Mutating a nanobody against the toxin RelE

The target is addiction module toxin RelE, from Bacteria candidate phyla: MIWQIALYTDEEGKCPVEEFLDSIPISHRAKILQRVQMLAEWGPNLPYPYSSQVEGALRELRAPYGKSQYRVLYYGDIHRVFVLLHAFRKQTDEIPEQEKQVARQRMQADQQEKGV

The starting nanobody, numbered sequentially along its chain, is: EVQLVESGGGTVQPGGSLRLSCEVSGTDVTSAINGWDRQAPGKQRELVATIIPDGSTLYADSVKGRFAISRDKDKNTVYLEMNNLKPEDTAVYYCDVMWRDSRRKIFIKSWGQGTQVTVSS

Predicted complex (target, then binder):
Amino acid sequence: MIWQIALYTDEEGKCPVEEFLDSIPISHRAKILQRVQMLAEWGPNLPYPYSSQVEGALRELRAPYGKSQYRVLYYGDIHRVFVLLHAFRKQTDEIPEQEKQVARQRMQADQQEKGV
Amino acid sequence: EVQLVESGGGTVQPGGSLRLSCEVSGTDVTSAINGWDRQAPGKQRELVATIIPDGSTLYADSVKGRFAISRDKDKNTVYLEMNNLKPEDTAVYYCDVMWRDSRRKIFIKSWGQGTQVTVSS
């Protein structure tokens, strides 16, 4: 079963995950994109250490590269689409509340746009 | 429509080499995320190689140093060079493409039908 991958887009048409990917070295970007490819292929069955639950419907896609620990926060919607909400470089043992809040707000906005 | 046609599979002895080809139509390979997967009988599908639009590549540890993914823009073809083949490399190999629908801001993934690679003495 194939899941589609969508990038969260704000009201202005900006895509924060895409902007983040453009801001990091190409080799690091490749690791993140390979993990996105795995998410599309394995769907909800993508196991730790590639993915794990953060809270409720919010999940993290994990992309380590050297000393850098990248995360893409995402959720699966009711149409079998994984929506990539927020990407960042993790600098602490736990995901900071600020990063989760960004992803949560975007998830709510995305759900509202889809009438859910 | 995006279509993928794999070729180049076959039977080789351990230590041998093969080159797989994947002709892609309906999207530009240089603007997509391209990959090769494999699935051996009774095993889970494994992503073995990835190349992204900017040209950077990544490999599964099991094939690193032996396999090389590449592409040819003029032929719109993705390749997998497989060297020093081992019995453990025996599998059906699938090329895949994940391309971006710019209007909808989504990625769409397609697979080919697969090509058999058998490494046996």
């Amino acid at each position: 079963m194939i899941w589609q991958i969508a990038l969260y887009t704000d009201e202005e048409g900006k895509c924060p995950v895409e902007e983040f990917l453009d801001s990091i070295p190409i080799s690091h970007r490749a690791k993140i994109l390979q993990r996105v490819q795995m998410l599309a292929e394995w769907g909800p069955n993508l196991p730790y250490p590639y993915s794990s639950q953060v809270e409720g419907a919010l999940r993290e896609l994990r992309a380590p590269y050297g000393k850098s620990q990248y995360r893409v926060l995402y959720y699966g919607d009711i149409h079998r689409v994984f929506v990539l909400l927020h990407a960042f470089r993790k600098q602490t043992d736990e995901i900071p509340e600020q990063e989760k809040q960004v992803a949560r707000q975007r998830m709510q906005a995305d759900q509202q746009e889809k009438g859910v | 429509e995006v279509q993928l046609v794999e070729s180049g599979g076959g039977t080789v002895q351990p230590g041998g080499s093969l080159r797989l080809s994947c002709e892609v139509s309906g999207t530009d390979v240089t603007s997509a995320i391209n990959g090769w997967d494999r699935q051996a009988p009774g095993k889970q599908r494994e992503l073995v190689a990835t190349i992204i639009p900017d040209g950077s590549t990544l490999y599964a540890d099991s094939v690193k140093g032996r396999f090389a993914i590449s592409r040819d823009k003029d032929k719109n073809t993705v390749y997998l060079e497989m060297n020093n083949l081992k019995p453990e490399d025996t599998a059906v190999y699938y090329c895949d493409v994940m391309w971006r629908d710019s209007r909808r801001k989504i990625f769409i993934k397609s697979w080919g039908q697969g090509t058999q690679v058998t490494v046996s003495s």

All structures and outcomes here are computed predictions, and none has been confirmed by experiment.

1. Do M98F, R100L and S102R together tend to improve or spoil binding to the target?

Result: They are predicted to improve it, and this mutant becomes the working design. In the binder's CDR3, F98 keeps methionine's contacts with target V36 and Q37 and also reaches A40. L100 trades a salt bridge with target E18 for packing against L7. R102 pairs with target E18 and D22, where serine had no steady contact. Greater hydrophobic coverage and a well-placed positive charge plausibly help, but the pose also shifts and no single mutation can take the credit.

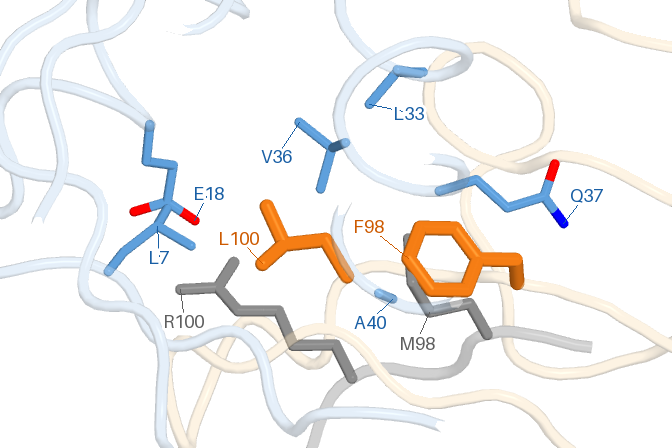
M98F and R100L near target L7, E18, V36, Q37 and A40, with old side chains gray, new ones orange and target residues blue. Dashes in these pictures mark polar contacts in a single prediction; the text goes by what most predictions agree on, which may be fewer bonds.

2. Say we engineer I33S, P53E and K109E into the working design. Gain, loss or no real change in binding?

Result: A predicted loss, so the mutant is set aside. Binder S33 in CDR1 gives up packing on target L33 and Q37, and E53 in CDR2 gives up target A30 and L33. Binder E109 in CDR3 hydrogen-bonds to target Q37, but puts a like charge beside E41, lysine's former salt-bridge partner. The pose shifts, and both lost packing and repulsion may contribute.

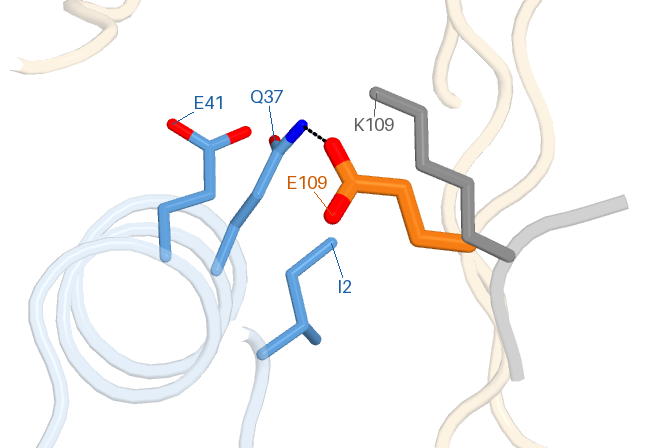
K109E with target I2, Q37 and E41.

3. What effect does R102M have on how well the binder recognises the target?

Result: Predicted recognition suffers, and R102 stays. Methionine still lies against target E18, but being uncharged it cannot form the salt bridges with E18 and D22. A few contacts change elsewhere, yet this lone mutation suggests that the acidic patch rewards charge pairing beyond simple packing.

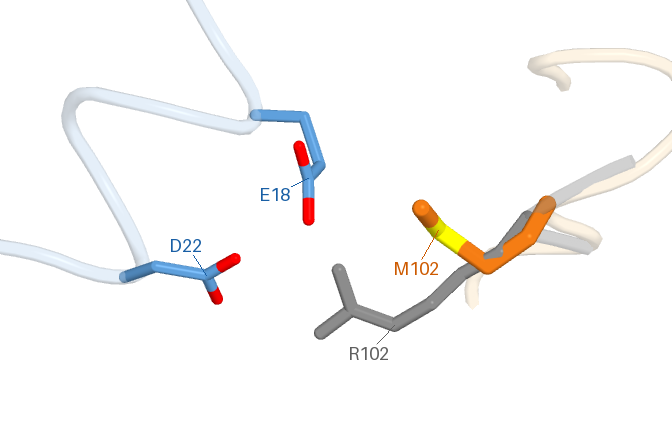
R102M with target E18 and D22.

4. If the N34A mutant is made, does it lose grip on the target?

Result: No, its predicted grip tightens, and A34 joins the working design. Neither asparagine nor alanine at this CDR1 position touches the target steadily. Elsewhere, binder P53 swaps target L33 for I26, and binder T30 loses target I26 and R29. These contacts do not explain the gain, which may be indirect.

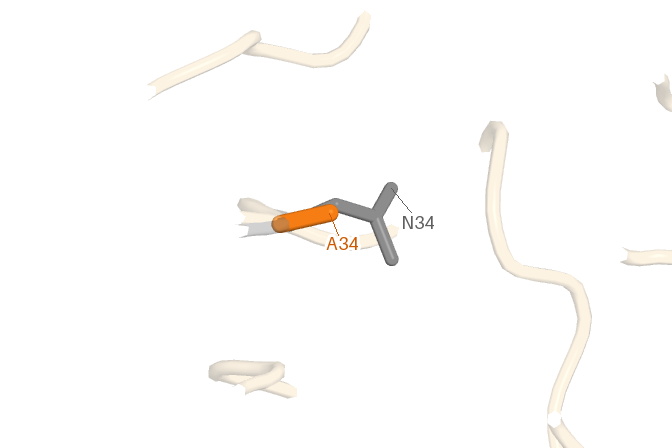
N34A, with no target residue close enough to be drawn.

5. Does the mutant with R102H and K105L bind more tightly or more loosely than the working design?

Result: More loosely, by prediction, so neither mutation is kept. Binder H102 offers a hydrogen bond to target E18 in place of two salt bridges. Binder L105, also in CDR3, keeps the backbone hydrogen bond with target L7 and the packing on T9 and C15, but loses lysine's salt bridge with E18. Removing both positive charges from this acidic patch is the likely cost.

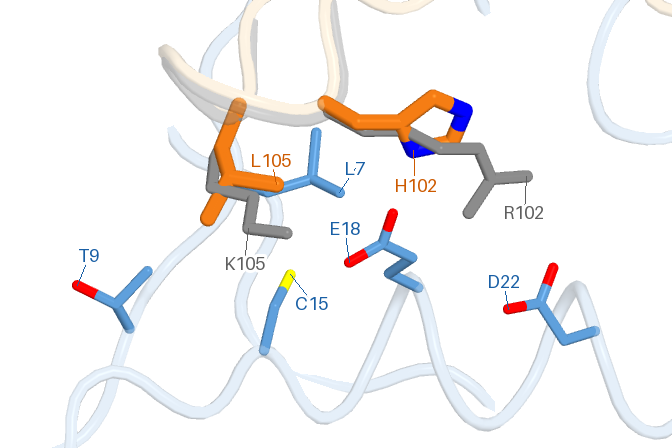
K105L and R102H with target L7, T9, C15, E18 and D22.

6. How would you characterise the impact of P53L, R102K and K105V on the bound state?

Result: The modelled bound state is greatly destabilised, and the working design stands. Binder L53 touches target A30 and L33, where proline touched I26 and A30. Binder K102 pairs with target E18 but misses D22, perhaps because lysine lacks arginine's reach and broad charged tip. Binder V105 keeps its backbone bond but loses target T9 and E18. Weaker charge pairing may again matter, though the three effects cannot be separated.

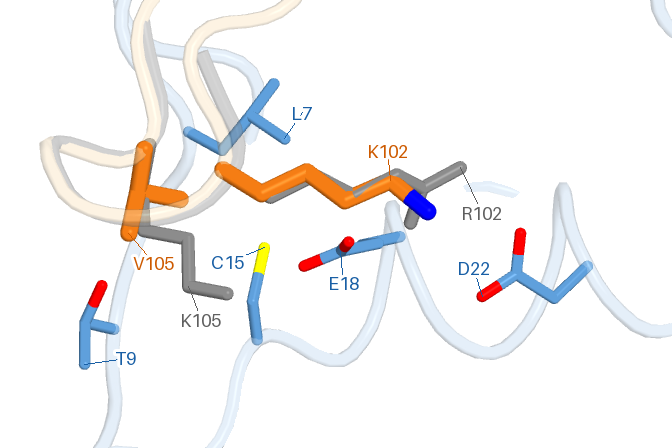
K105V and R102K with target L7, T9, C15, E18 and D22.

7. Do I52M, F98Y and F107L tend to improve or spoil binding?

Result: They are predicted to spoil it badly, and all are dropped. In CDR2, binder M52 moves from target A30 to Q34. Binder Y98 keeps target Q37 but loses V36 and A40, a nonpolar spot that may not suit a hydroxyl. In CDR3, binder L107 retains the backbone hydrogen bond with target I5 and packs on I5 and V36, but loses L7 and L33. Phenylalanine's larger surface seems better able to span this strand and the neighbouring helix.

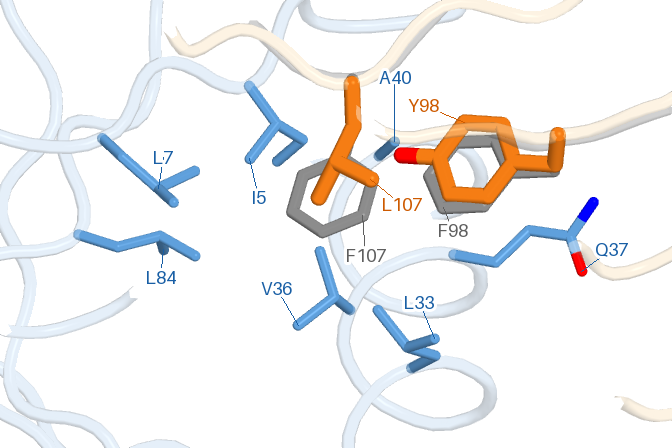
F107L and F98Y with target I5, L7, L33, V36, Q37 and A40.

8. Say we introduce I52L and P53I. Gain, loss or no real change?

Result: A predicted gain, and both enter the working design. Binder L52 holds target A30 and adds Q34. Binder I53 keeps target I26 and A30 and adds R29 and L33, while neighbouring D54 also picks up target I26. The pair appears to spread hydrophobic side chains more fully along the target helix, though neither mutation is tested alone.

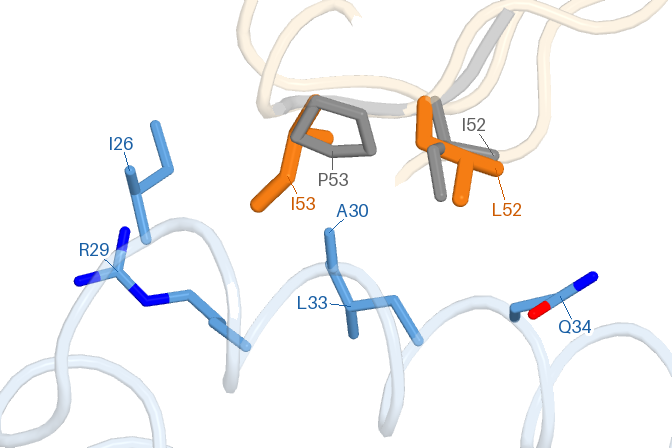
P53I and I52L with target I26, R29, A30, L33 and Q34.

9. How do I106L and F107V affect recognition of the target?

Result: Recognition is predicted to suffer, so the working design is unchanged. In CDR3, binder L106 rests on target A6 just as isoleucine does. Binder V107 keeps the backbone bond with target I5 but no longer reaches L7 or L33. The smaller side chain at 107 is the likelier cause, since that is where contacts disappear.

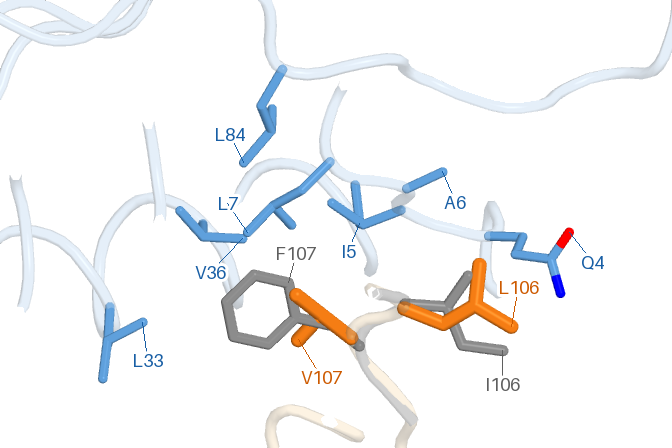
F107V and I106L with target I5, A6, L7, L33 and V36.

10. Would the L58S mutant lose grip on the target?

Result: No, its predicted grip stays about the same, and L58 is retained. This CDR2 leucine only grazes target Q34, and serine makes no steady contact, so there seems to be little to lose.

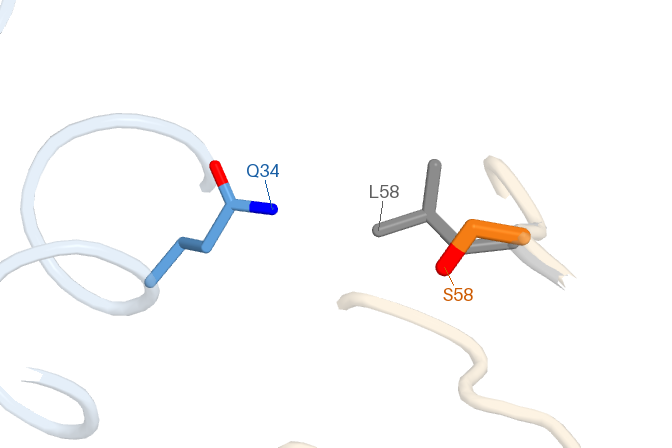
L58S with target Q34.

11. With R102L, F107T and K109G, does the binder hold the target more tightly or more loosely?

Result: Far more loosely in the prediction, and the mutant is discarded. It cannot be placed on the target with confidence, so its contacts are unknown. The mutations remove the binder's R102 charge facing target E18 and D22, the F107 ring, and the K109 charge facing target E41. Losing three anchors at once may be too much.

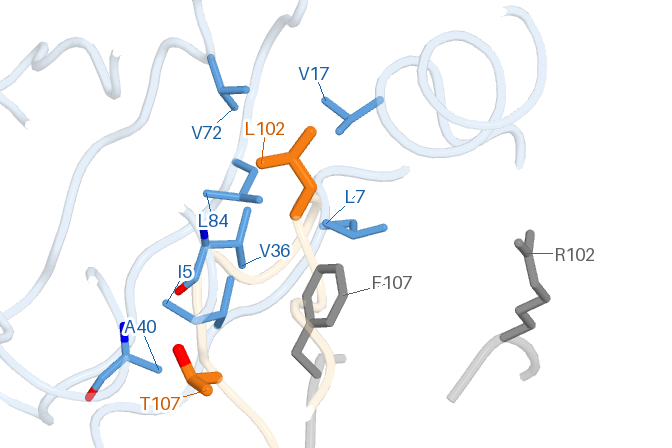
F107T and R102L, laid onto the working design's pose, with target I5, L7, V17, V36 and L84.

12. What do L100D, R102K and F107I do to the bound state?

Result: They are predicted to destabilise it, and none is carried forward. Binder D100 gives up packing on target L7 and brings a negative charge near E18. Binder K102 again misses target D22, and I107 loses target L33 and V36. The unmutated binder K105 also loses target C15 and its salt bridge with E18, possibly because the new acid disturbs the local charge pairing.

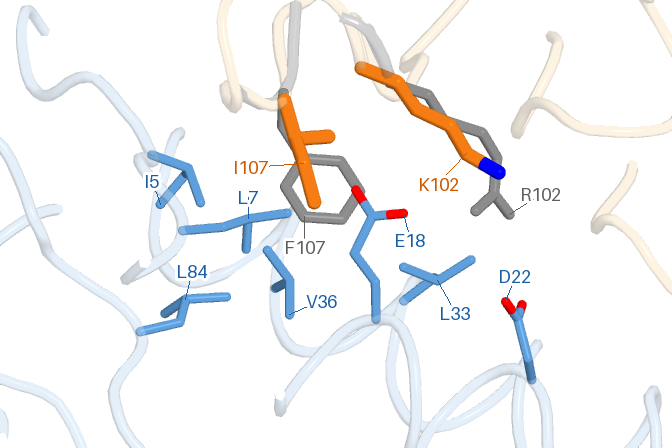
F107I and R102K with target I5, L7, E18, D22, L33 and V36.

13. Do D54Y and L58M tend to improve or spoil binding?

Result: They are predicted to spoil it, so D54 and L58 remain. In CDR2, binder Y54 touches target I26, S27 and A30, as aspartate does, and M58 brushes target Q34 as lightly as leucine. The contacts leave the loss unexplained.

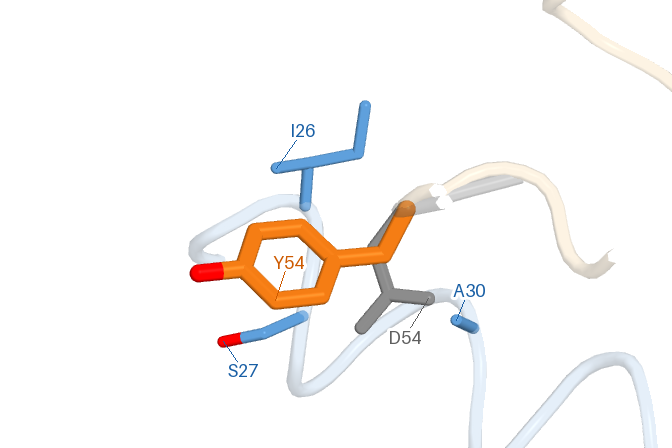
D54Y with target I26, S27 and A30.

14. Say we engineer in K105M and F107E. Gain, loss or no real change?

Result: A large predicted loss, and the working design stays. No reliable bound arrangement emerges. Binder M105 lacks the charge that pairs with target E18, and E107 would put an acid among the hydrophobic target residues I5, L7, L33 and V36. Burying an unpaired charge is generally costly, though its share here is not isolated.

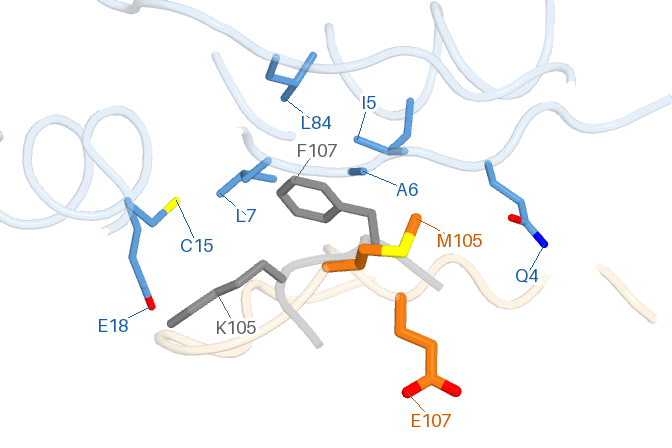
K105M and F107E with target I5, L7, C15, E18 and L84.

15. What effect do L52V, I53P and F98L have on recognition?

Result: Predicted recognition suffers greatly, and the mutant is not kept. Binder V52 loses target A30, the restored P53 loses target R29 and L33, and L98 loses target V36 and A40. All three side chains are smaller, so the likely problem is thinner coverage of the target's helical face.

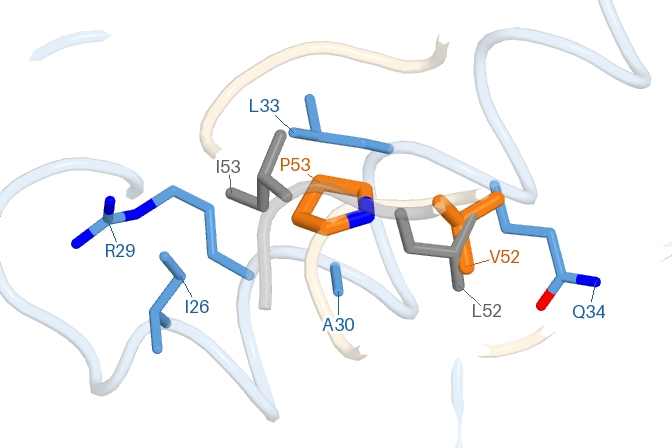
I53P and L52V with target I26, R29, A30, L33 and Q34.

16. If the I106V mutant is made, does its grip loosen?

Result: No, the predicted grip is essentially unchanged, and I106 stays. Valine packs on target A6 as isoleucine does, so the extra carbon appears to add little.

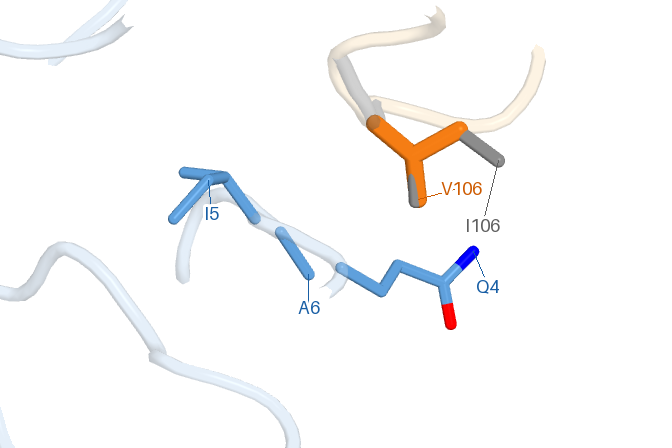
I106V with target Q4, I5 and A6.

The best design overall is mutant 8, carrying N34A, I52L, P53I, M98F, R100L and S102R. It is predicted to bind far better than the starting nanobody, with a confidently modelled interface. Its sequence is: EVQLVESGGGTVQPGGSLRLSCEVSGTDVTSAIAGWDRQAPGKQRELVATILIDGSTLYADSVKGRFAISRDKDKNTVYLEMNNLKPEDTAVYYCDVFWLDRRRKIFIKSWGQGTQVTVSS

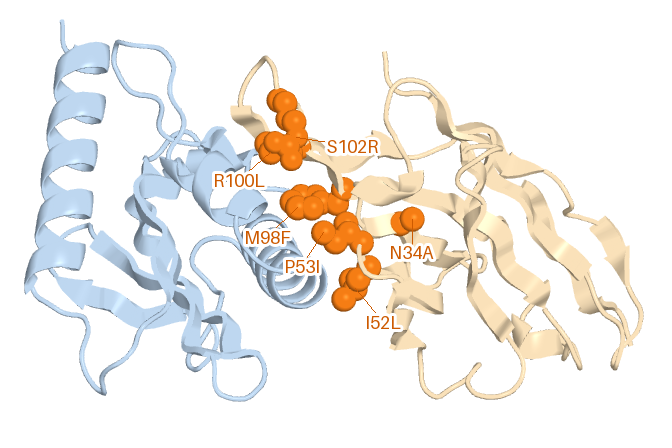
The whole final complex, with the target pale blue, the binder pale orange and side chains that differ from the start as orange spheres.

For this target, the predictions favor generous hydrophobic packing flanked by positive charges. Binder positions 105 and 107 hydrogen-bond through their backbones to the target strand at L7 and I5. Phenylalanine at 107 bridges that strand and target L33 and V36, phenylalanine at 98 covers target V36, Q37 and A40, and leucine at 100 meets target L7. Binder I33, L52 and I53 supply aliphatic side chains along the helical face from target I26 to Q37. Arginine at 102 and lysine at 105 match the target's E18 and D22 patch, while lysine at 109 matches target E41. Alanine is favored at binder 34 for unclear reasons, and positions 58 and 106 tolerate serine and valine respectively.

The predictions argue against neutralising those positive charges, placing acids near target E18 or E41, and putting smaller or polar side chains at binder 33, 52, 53, 98 or 107. Most of these warnings come from combined mutations, and only the cost of replacing R102 with methionine is seen on its own.